Shaping a minibinder against a Nostocales response regulator

The target, a Nostocales response regulator with a CheY-like receiver domain and a winged-helix DNA-binding domain (the sequence may cover just one domain): MTSSGIEWSKLGGKYIVANSSEGLHPQNVTYHFYSLAGLHILVVDDNDDSLFLTACILESYGINVSTATSALQALEAIAQFKFDVLIFDIAMPDIDGYSLIRKVRENQLSEVRNIPAIALTALGSEESRNMALISGFQSYINKPIDPSILITELMKIMKSSASENGKELA

The starting design, an 86-residue minibinder: SSVSFSLKKGEKETLSQDDYDIEIELISADDKGNQEFLVTVTDKKTGIKYAALVDLVLKKGESEIVTVPLPVDNGELPVTFEATAN

This is the structural model for those sequences.
């Protein structure tokens, strides 16, 4: 799809799911192209350095990043703005990321309740991964954040979200 | 304008071509021959990055030449690489 003159109100990332390129081994190659530019992502982390790093990585792809340093600040942002993806640190004081995502998943509005979410965790134990999934995250990433892993998981979560809706964004 | 190289799991290759820096990384590979690559292109003028995931299936000992038509600003940048299952 060419960059279109579609109305300015059409926001966010676009998905391009394509089979292999013309004339080369089409049956065993699948390409997944996701335009990340224009997505609006909320990043929540009580550690300023982690928050800054995560935001910088995402912004280098043209993503619009909102940040929050606590679960309460995150809930306030979610009430005011529309987000395409949520990225929550788990180990936060008072209300942790598990409790925060559970609150999101209990929201009365389906468009909030169903926002894809990635957990950030200090240790990638099997227990931590399982807890993140049970709490309502679709994916998890170990700290310190590897930019390639972050972007890969983000692209995968956007692919899964599109399949569940049964629609591709233009 | 195509660039060809082979990667092992966990390896990255970074190349400079015209107005773009290209990075290709093998993200994962399993015993069933599934391989996943992250192709990242940075526009040198704007600093904006573009990414594609490439999934392919290769049996042990097989190689595949893959051309990724990565959508960039006002067009596509074809990125060609060779994937080998070792």
């Amino acid at each position: 799809m060419t960059s279109s003159g579609i109305e300015w109100s059409k926001l966010g990332g676009k998905y391009i799911v394509a089979n292999s390129s013309e004339g080369l081994h089409p049956q065993n190659v699948t390409y997944h192209f996701y335009s990340l530019a224009g997505l609006h992502i909320l990043v929540v982390d009580d550690n300023d350095d982690s928050l800054f790093l995560t935001a910088c990585i995402l912004e280098s792809y043209g993503i619009n990043v909102s940040t929050a340093t606590s679960a309460l600040q995150a809930l306030e942002a979610i009430a005011q703005f529309k987000f395409d993806v949520l990225i929550f640190d788990i180990a936060m004081p008072d209300i942790d990321g598990y409790s925060l995502i559970r609150k999101v998943r209990e929201n009365q509005l389906s468009e909030v309740r169903n926002i894809p979410a990635i957990a950030l965790t200090a240790l990638g134990s099997e227990e931590s991964r399982n807890m993140a999934l049970i709490s309502g995250f679709q994916s998890y990433i170990n700290k310190p954040i590897d930019p390639s892993i972050l972007i890969t998981e983000l692209m995968k979560i956007m692919k899964s979200s599109a399949s569940e809706n049964g629609k591709e964004l233009a | 304008s195509s660039v060809s190289f082979s990667l092992k799991k966990g390896e990255k290759e970074t190349l400079s071509q015209d107005d773009y820096d290209i990075e290709i990384e093998l993200i994962s590979a399993d015993d069933k021959g599934n391989q996943e690559f992250l192709v990242t292109v940075t526009d040198k003028k704007t600093g904006i990055k573009y990414a594609a995931l490439v999934d392919l299936v290769l049996k042990k000992g097989e190689s595949e030449i893959v051309t990724v038509p990565l959508p960039v600003d006002n067009g596509e940048l074809p990125v060609t690489f060779e994937a080998t299952a070792n």

The binder's fourth strand pairs, backbone to backbone, with target N28, T30 and H32. Target V29, Y31 and F33 meet the binder's fourth and fifth strands, while the target's helices contribute S60, Y61, S148, T152, M155 and K156. All structures and binding effects here are computed, not measured. Swaps are always in the binder, and the current lead is the best design so far, initially the starting one.

Trial 1. What does I27->N + D55->M + L56->V do to the modelled interaction? I27 grazes target S148 and T152, and L56 rests on target V29. D55 pairs its backbone with target T30 and hydrogen-bonds to target H32. Prediction: Nothing notable; the interaction holds, and the lead stays. N27 hydrogen-bonds to target T152, and V56 still meets target V29. M55 gives up the bond to target H32 but keeps the backbone pairing, which suggests that the aspartate's bond is dispensable or offset by gains elsewhere.

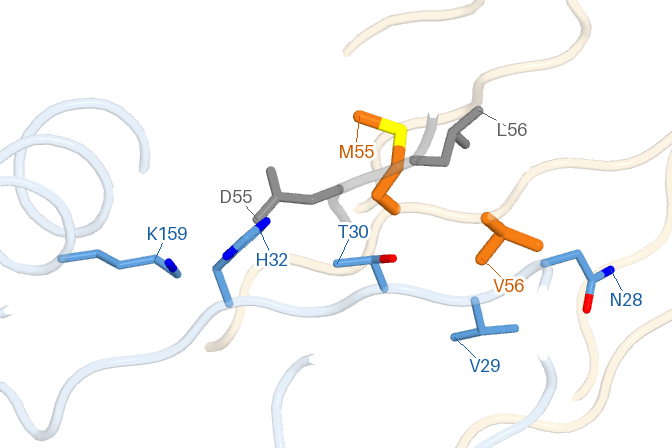
D55->M and L56->V near target V29, T30 and H32, with old side chains gray, new ones orange and target residues blue. Only one of the repeated predictions is pictured each time, with dashes for its possible hydrogen bonds; a bond that most other predictions lack is treated as absent in the text.

Trial 2. Could you tell me whether L53->W + E64->Q + V66->W loses or gains predicted affinity? L53 pairs with the backbone of target H32 and lies against target T152 and M155. E64 hydrogen-bonds to target H25 and N28, and V66 covers target V29 and Y31. Prediction: It loses a great deal, and the lead stays. W53 reaches further, to target Y34, K156 and K159, but the binder moves and E36 trades its salt bridge from target K156 to K159. Q64 drops the glutamate's hydrogen bonds, and W66 keeps only target Y31. The bulky rings may force a poorer fit.

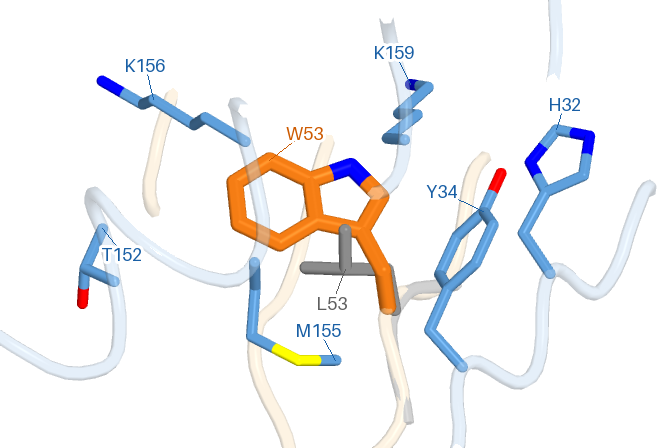
L53->W among target H32, Y34, T152, M155, K156 and K159, with the old binder overlaid on the new pose.

Trial 3. Does K49->Y + A52->D + L53->M + P69->E cost any computed binding? K49 bonds to the backbone of target S60 and leans on target Y61. A52 and P69 touch target F33, and L53 meets target H32, T152 and M155. Prediction: Yes, a lot, so the lead stays. No reliable bound arrangement emerges. Putting acidic groups beside a phenylalanine ring is plausibly costly, though the other swaps could be as much to blame.

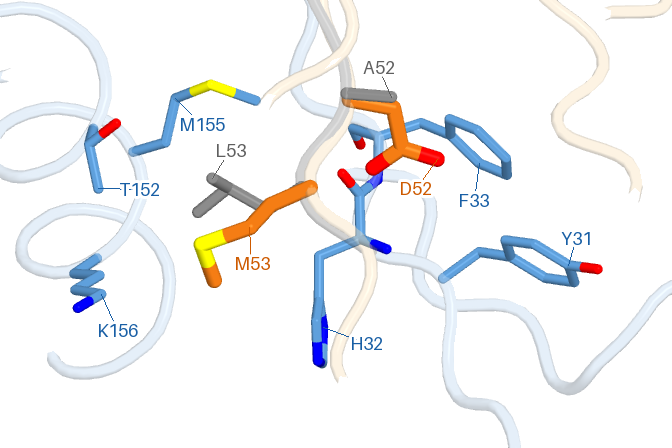
L53->M and A52->D near target Y31, H32, F33 and M155, with the variant overlaid on the earlier pose.

Trial 4. What does E23->F + E36->D + K49->F + V54->E do to expected affinity? E23 brushes target S148, E36 forms a salt bridge with target K156, K49 lies along target S60 and Y61, and V54 sits against target Y31. Prediction: It reduces it sharply, and the lead stays. The variant's placement is too uncertain to read contacts from. E54 would set a charge where valine meets an aromatic ring, and the shorter D36 might not reach its partner.

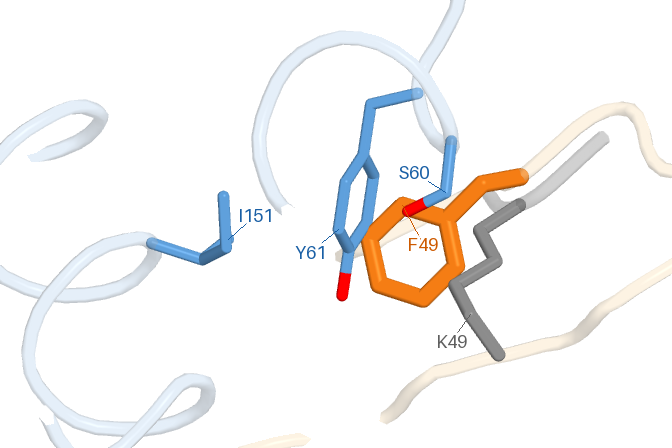
K49->F beside target S60, Y61 and I151, with the variant overlaid on the earlier pose.

Trial 5. True or false: K49->I + L53->T + T67->I + P69->L and the current lead are predicted to bind about equally? K49 and L53 make backbone bonds to target S60 and H32, T67 a backbone hydrogen bond to target Y31, and P69 touches target F33. Prediction: False; the variant binds far worse, and the lead stays. Its position on the target is unresolved. Threonine, shorter and more polar than leucine, may cover target M155 poorly, but no swap is tested alone.

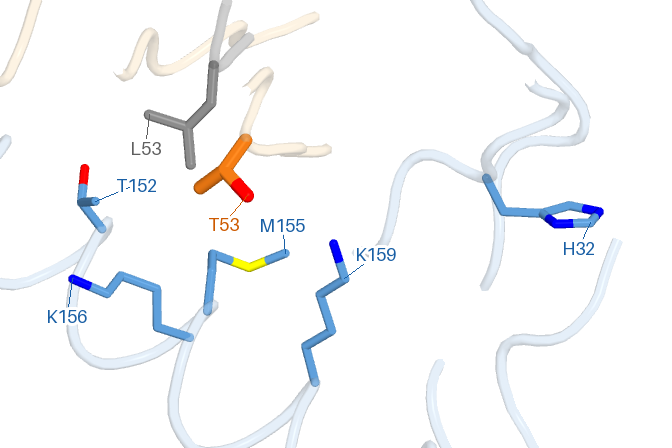
L53->T near target H32, T152, M155 and K156.

Trial 6. What does Y50->R + A51->S + L53->Y do to the modelled interaction? Y50 skims target Y61, while A51 and L53 share target M155, with L53 also meeting target H32 and T152. Prediction: It loosens it greatly, and the lead stays. No trustworthy complex results. Hydroxyl groups at 51 and 53 may suit the greasy methionine poorly, and tyrosine adds bulk too.

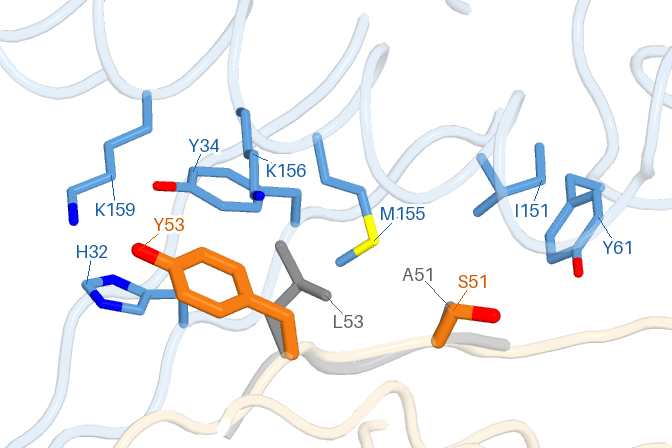
L53->Y and A51->S near target H32, Y61, I151 and M155, with the variant overlaid on the earlier pose.

Trial 7. Would E36->R + A51->P + L70->A + N74->F lose or gain predicted affinity? E36 pairs with the charge of target K156, A51 touches target M155, L70 touches target F33, and N74 has no lasting partner on the target. Prediction: Neither gain nor loss; the lead stays. R36 puts a positive charge near target K156, A70 only grazes target F33, and F74 makes no regular contact. P51, however, nestles among target L36, Y61, I151 and M155. That wider nonpolar contact may compensate for the losses.

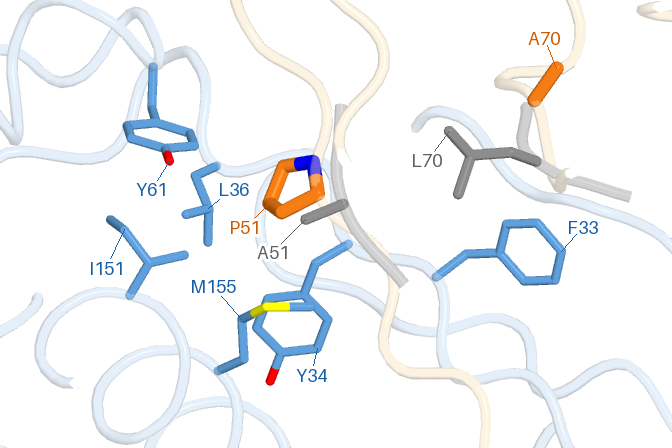
A51->P and L70->A with target F33, L36, Y61, I151 and M155.

Trial 8. Does L15->F + A52->M + V68->A cost any computed binding? L15 has no regular target contact, A52 touches target F33, and V68 spans target Y31 and F33. Prediction: No, it gains binding and becomes the current lead. M52 reaches target W8 and Y31, and A68 keeps target Y31, while F15 remains out of contact. As the binder resettles, P69 picks up target I6 and Y31, and L70 leaves target F33. Trimming 68 may make room for the flexible methionine to fit against the aromatic rings.

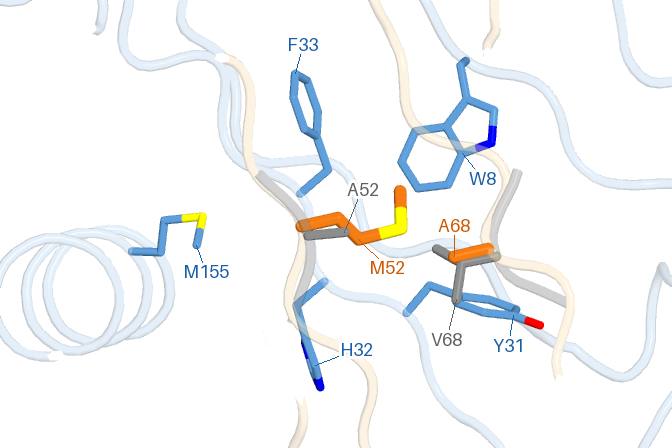
A52->M and V68->A with target W8, Y31 and F33.

Trial 9. What does L53->Y + V57->L + L58->I do to expected affinity? In the current lead, L53 meets target H32, T152, M155 and K156, V57 bonds through its backbone to target N28, and L58 has no stable target contact. Prediction: It reduces it greatly, and the lead stays. The variant has no dependable placement. Its companions are mild swaps, and tyrosine at 53 also appears in trial 6, so suspicion falls on that ring.

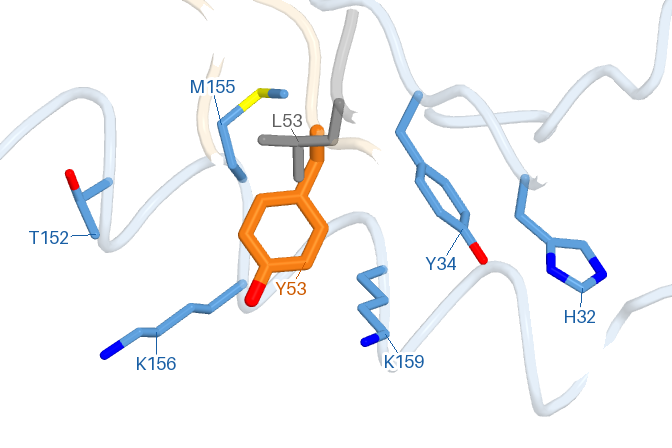
L53->Y among target H32, Y34, T152, M155 and K156.

Trial 10. True or false: I48->A + K49->I + D55->Q + E76->R and the current lead are predicted to bind about equally? I48 brushes target S60 and G62, and K49 has its backbone bond to target S60 and contact with target Y61. D55 bonds to target T30 and H32, and E76 to target W8. Prediction: False; the variant binds much worse, and the lead stays. Q55 keeps the aspartate's bonds and R76 finds a salt bridge with target E7. But A48 falls out of contact, P69 leaves target I6, and I49 touches target S60 and Y61 without the backbone bond. Losing that anchor may matter, since every variant so far that replaces K49 fares badly.

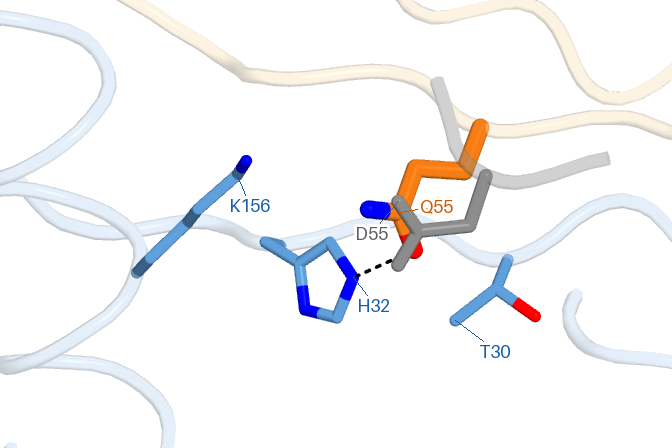
D55->Q beside target T30, H32 and K156.

Trial 11. What does I48->H + E64->N + P71->W do to the modelled interaction? I48 lightly touches target S60 and G62, E64 now rests on target P26, and P71 sits against target W8 and F33. Prediction: It loosens it, and the lead stays. H48 and N64 only skim target S60 and V29, respectively. W71 keeps target F33 but not W8, and P69 loses target I6. Compact proline may fit this aromatic corner better than tryptophan.

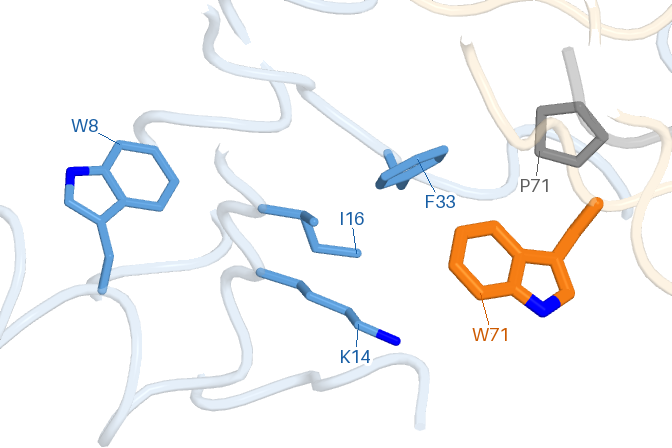
P71->W near target W8, K14, I16 and F33.

Trial 12. Would K9->E + E25->T + I48->L + V57->K lose or gain predicted affinity? K9 makes no regular target contact. E25 hydrogen-bonds to target S148 but lies near the like charge of target D146. I48 skims target S60 and G62, and V57 pairs with target N28. Prediction: It gains affinity and becomes the current lead. T25 keeps the bond to target S148, and the binder's K12 now bonds there too and forms a salt bridge with target D146. L48 reaches target Y61, K57 only brushes target N28, E9 stays out of contact, and A51 leaves target M155. Relieving the repulsion at 25 is a plausible contributor, though not isolated.

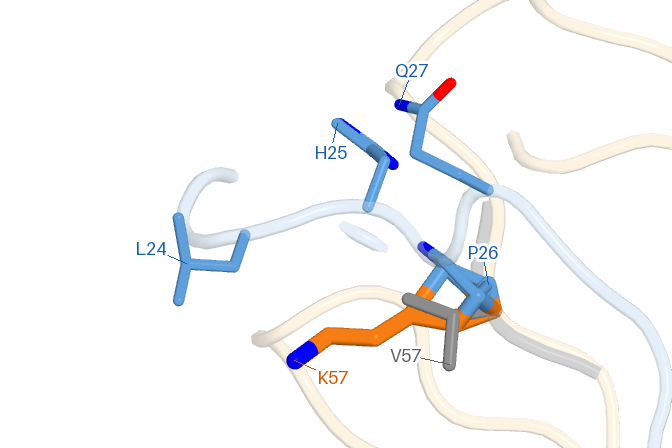
V57->K near target L24, H25, P26 and Q27, with the old binder overlaid on the new pose.

Trial 13. Does S1->V + D30->S + K32->N + L53->V cost any computed binding? Of these, only L53 consistently touches the target, at target H32, T152, M155 and K156. Prediction: Yes, a great deal, and the lead stays. V53 retains target H32 and M155 but loses target T152 and K156. The binder shifts, breaking T25's bond to target S148 and the contacts of L38 and T40 with target I151 and Y61. The other swapped residues remain out of contact, so valine's shorter reach is the likeliest cause.

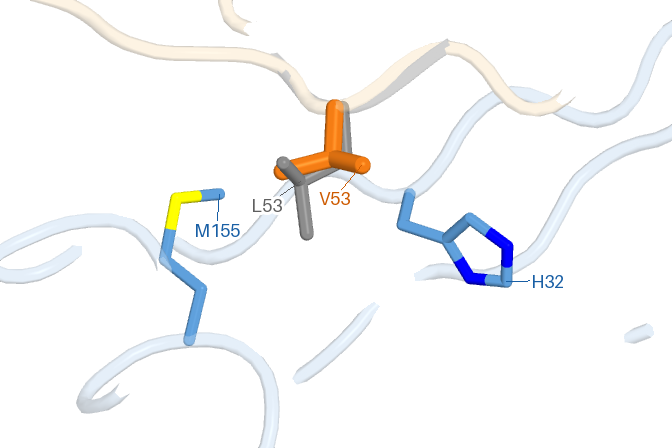
L53->V with target H32 and M155, the old binder overlaid on the new pose.

Trial 14. What does D31->K + Q35->R + F37->L + A83->M do to expected affinity? None of these residues has a lasting contact with the target. Prediction: It raises it, and the variant becomes the current lead. The new side chains make no lasting contact either; the binder moves and L53 loses target K156. The contacts do not explain the gain, which might come from the binder's own fold or charge.

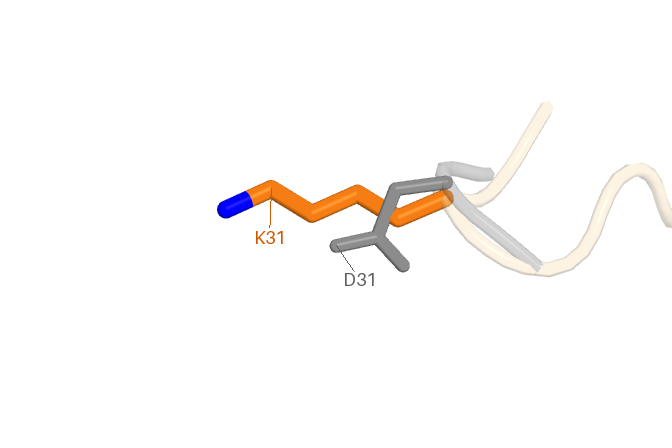
D31->K with the old binder overlaid on the new pose and no target residue near enough to draw.

Trial 15. True or false: I27->L + P71->A + E76->Y and the current lead are predicted to bind about equally? I27 rests on target T152, P71 on target F33, and E76 hydrogen-bonds to target S4. Prediction: False; the variant binds far worse, and the lead stays. L27 keeps target T152 and Y76 leans on target W8, but A71 loses contact. T25 also leaves target S148, and L53 leaves target T152. The design seems to lose its grip at both the aromatic patch and the helix, with no single swap clearly responsible.

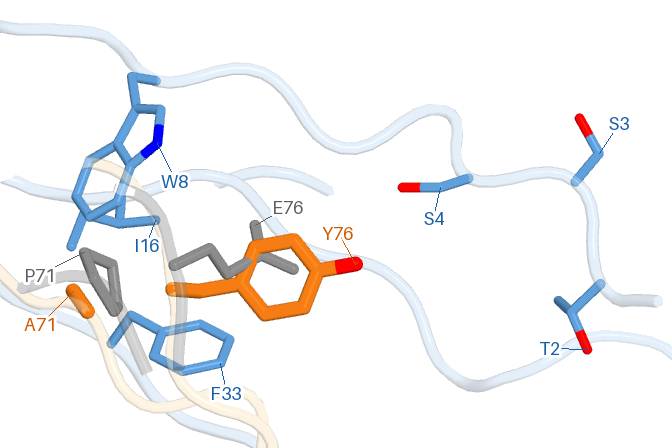
E76->Y and P71->A near target S4, W8, I16 and F33.

The overall best is the trial 14 design, which carries the swaps of trials 8, 12 and 14. It is predicted to bind far better than the start, with a confidently modelled interface.

The final sequence: SSVSFSLKEGEKETFSQDDYDIEITLISADKKGNRELLVTVTDKKTGLKYAMLVDLKLKKGESEIVTAPLPVDNGELPVTFEMTAN

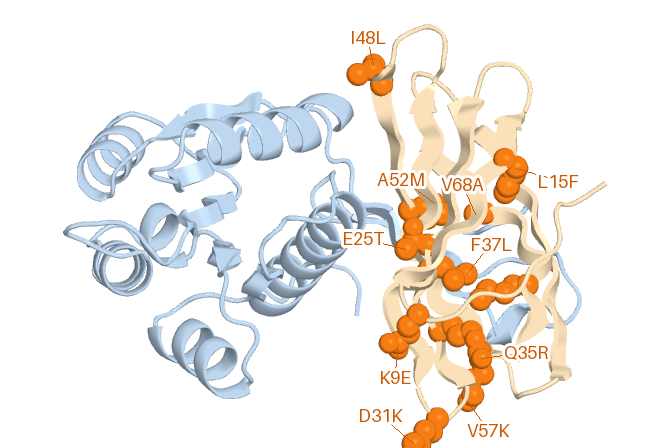
The final complex, with the target pale blue, the binder pale orange and side chains that differ from the start as orange spheres.

What does this target want from a binder? The predictions favor keeping the backbone bonds from binder 49, 53, 55 and 57 to target S60, H32, T30 and N28. They favor leucine at 53, against target T152 and M155, and lysine at 49, along target S60 and Y61. Every variant replacing either fares far worse, though always alongside other swaps.

Against the target's aromatic W8, Y31 and F33, the predictions favor nonpolar side chains of modest size: M52, V54, V66, A68, P69 and P71. Near target D146 and S148, they favor a neutral hydrogen-bonding residue at 25 with lysine at 12. E76 is worth keeping for its hydrogen bond, while the side chains at 36 and 55 look more negotiable. They disfavor variants with acids at 52, 54 or 69, bulky rings at 49, 53 or 71, or shorter side chains at 53 or 71.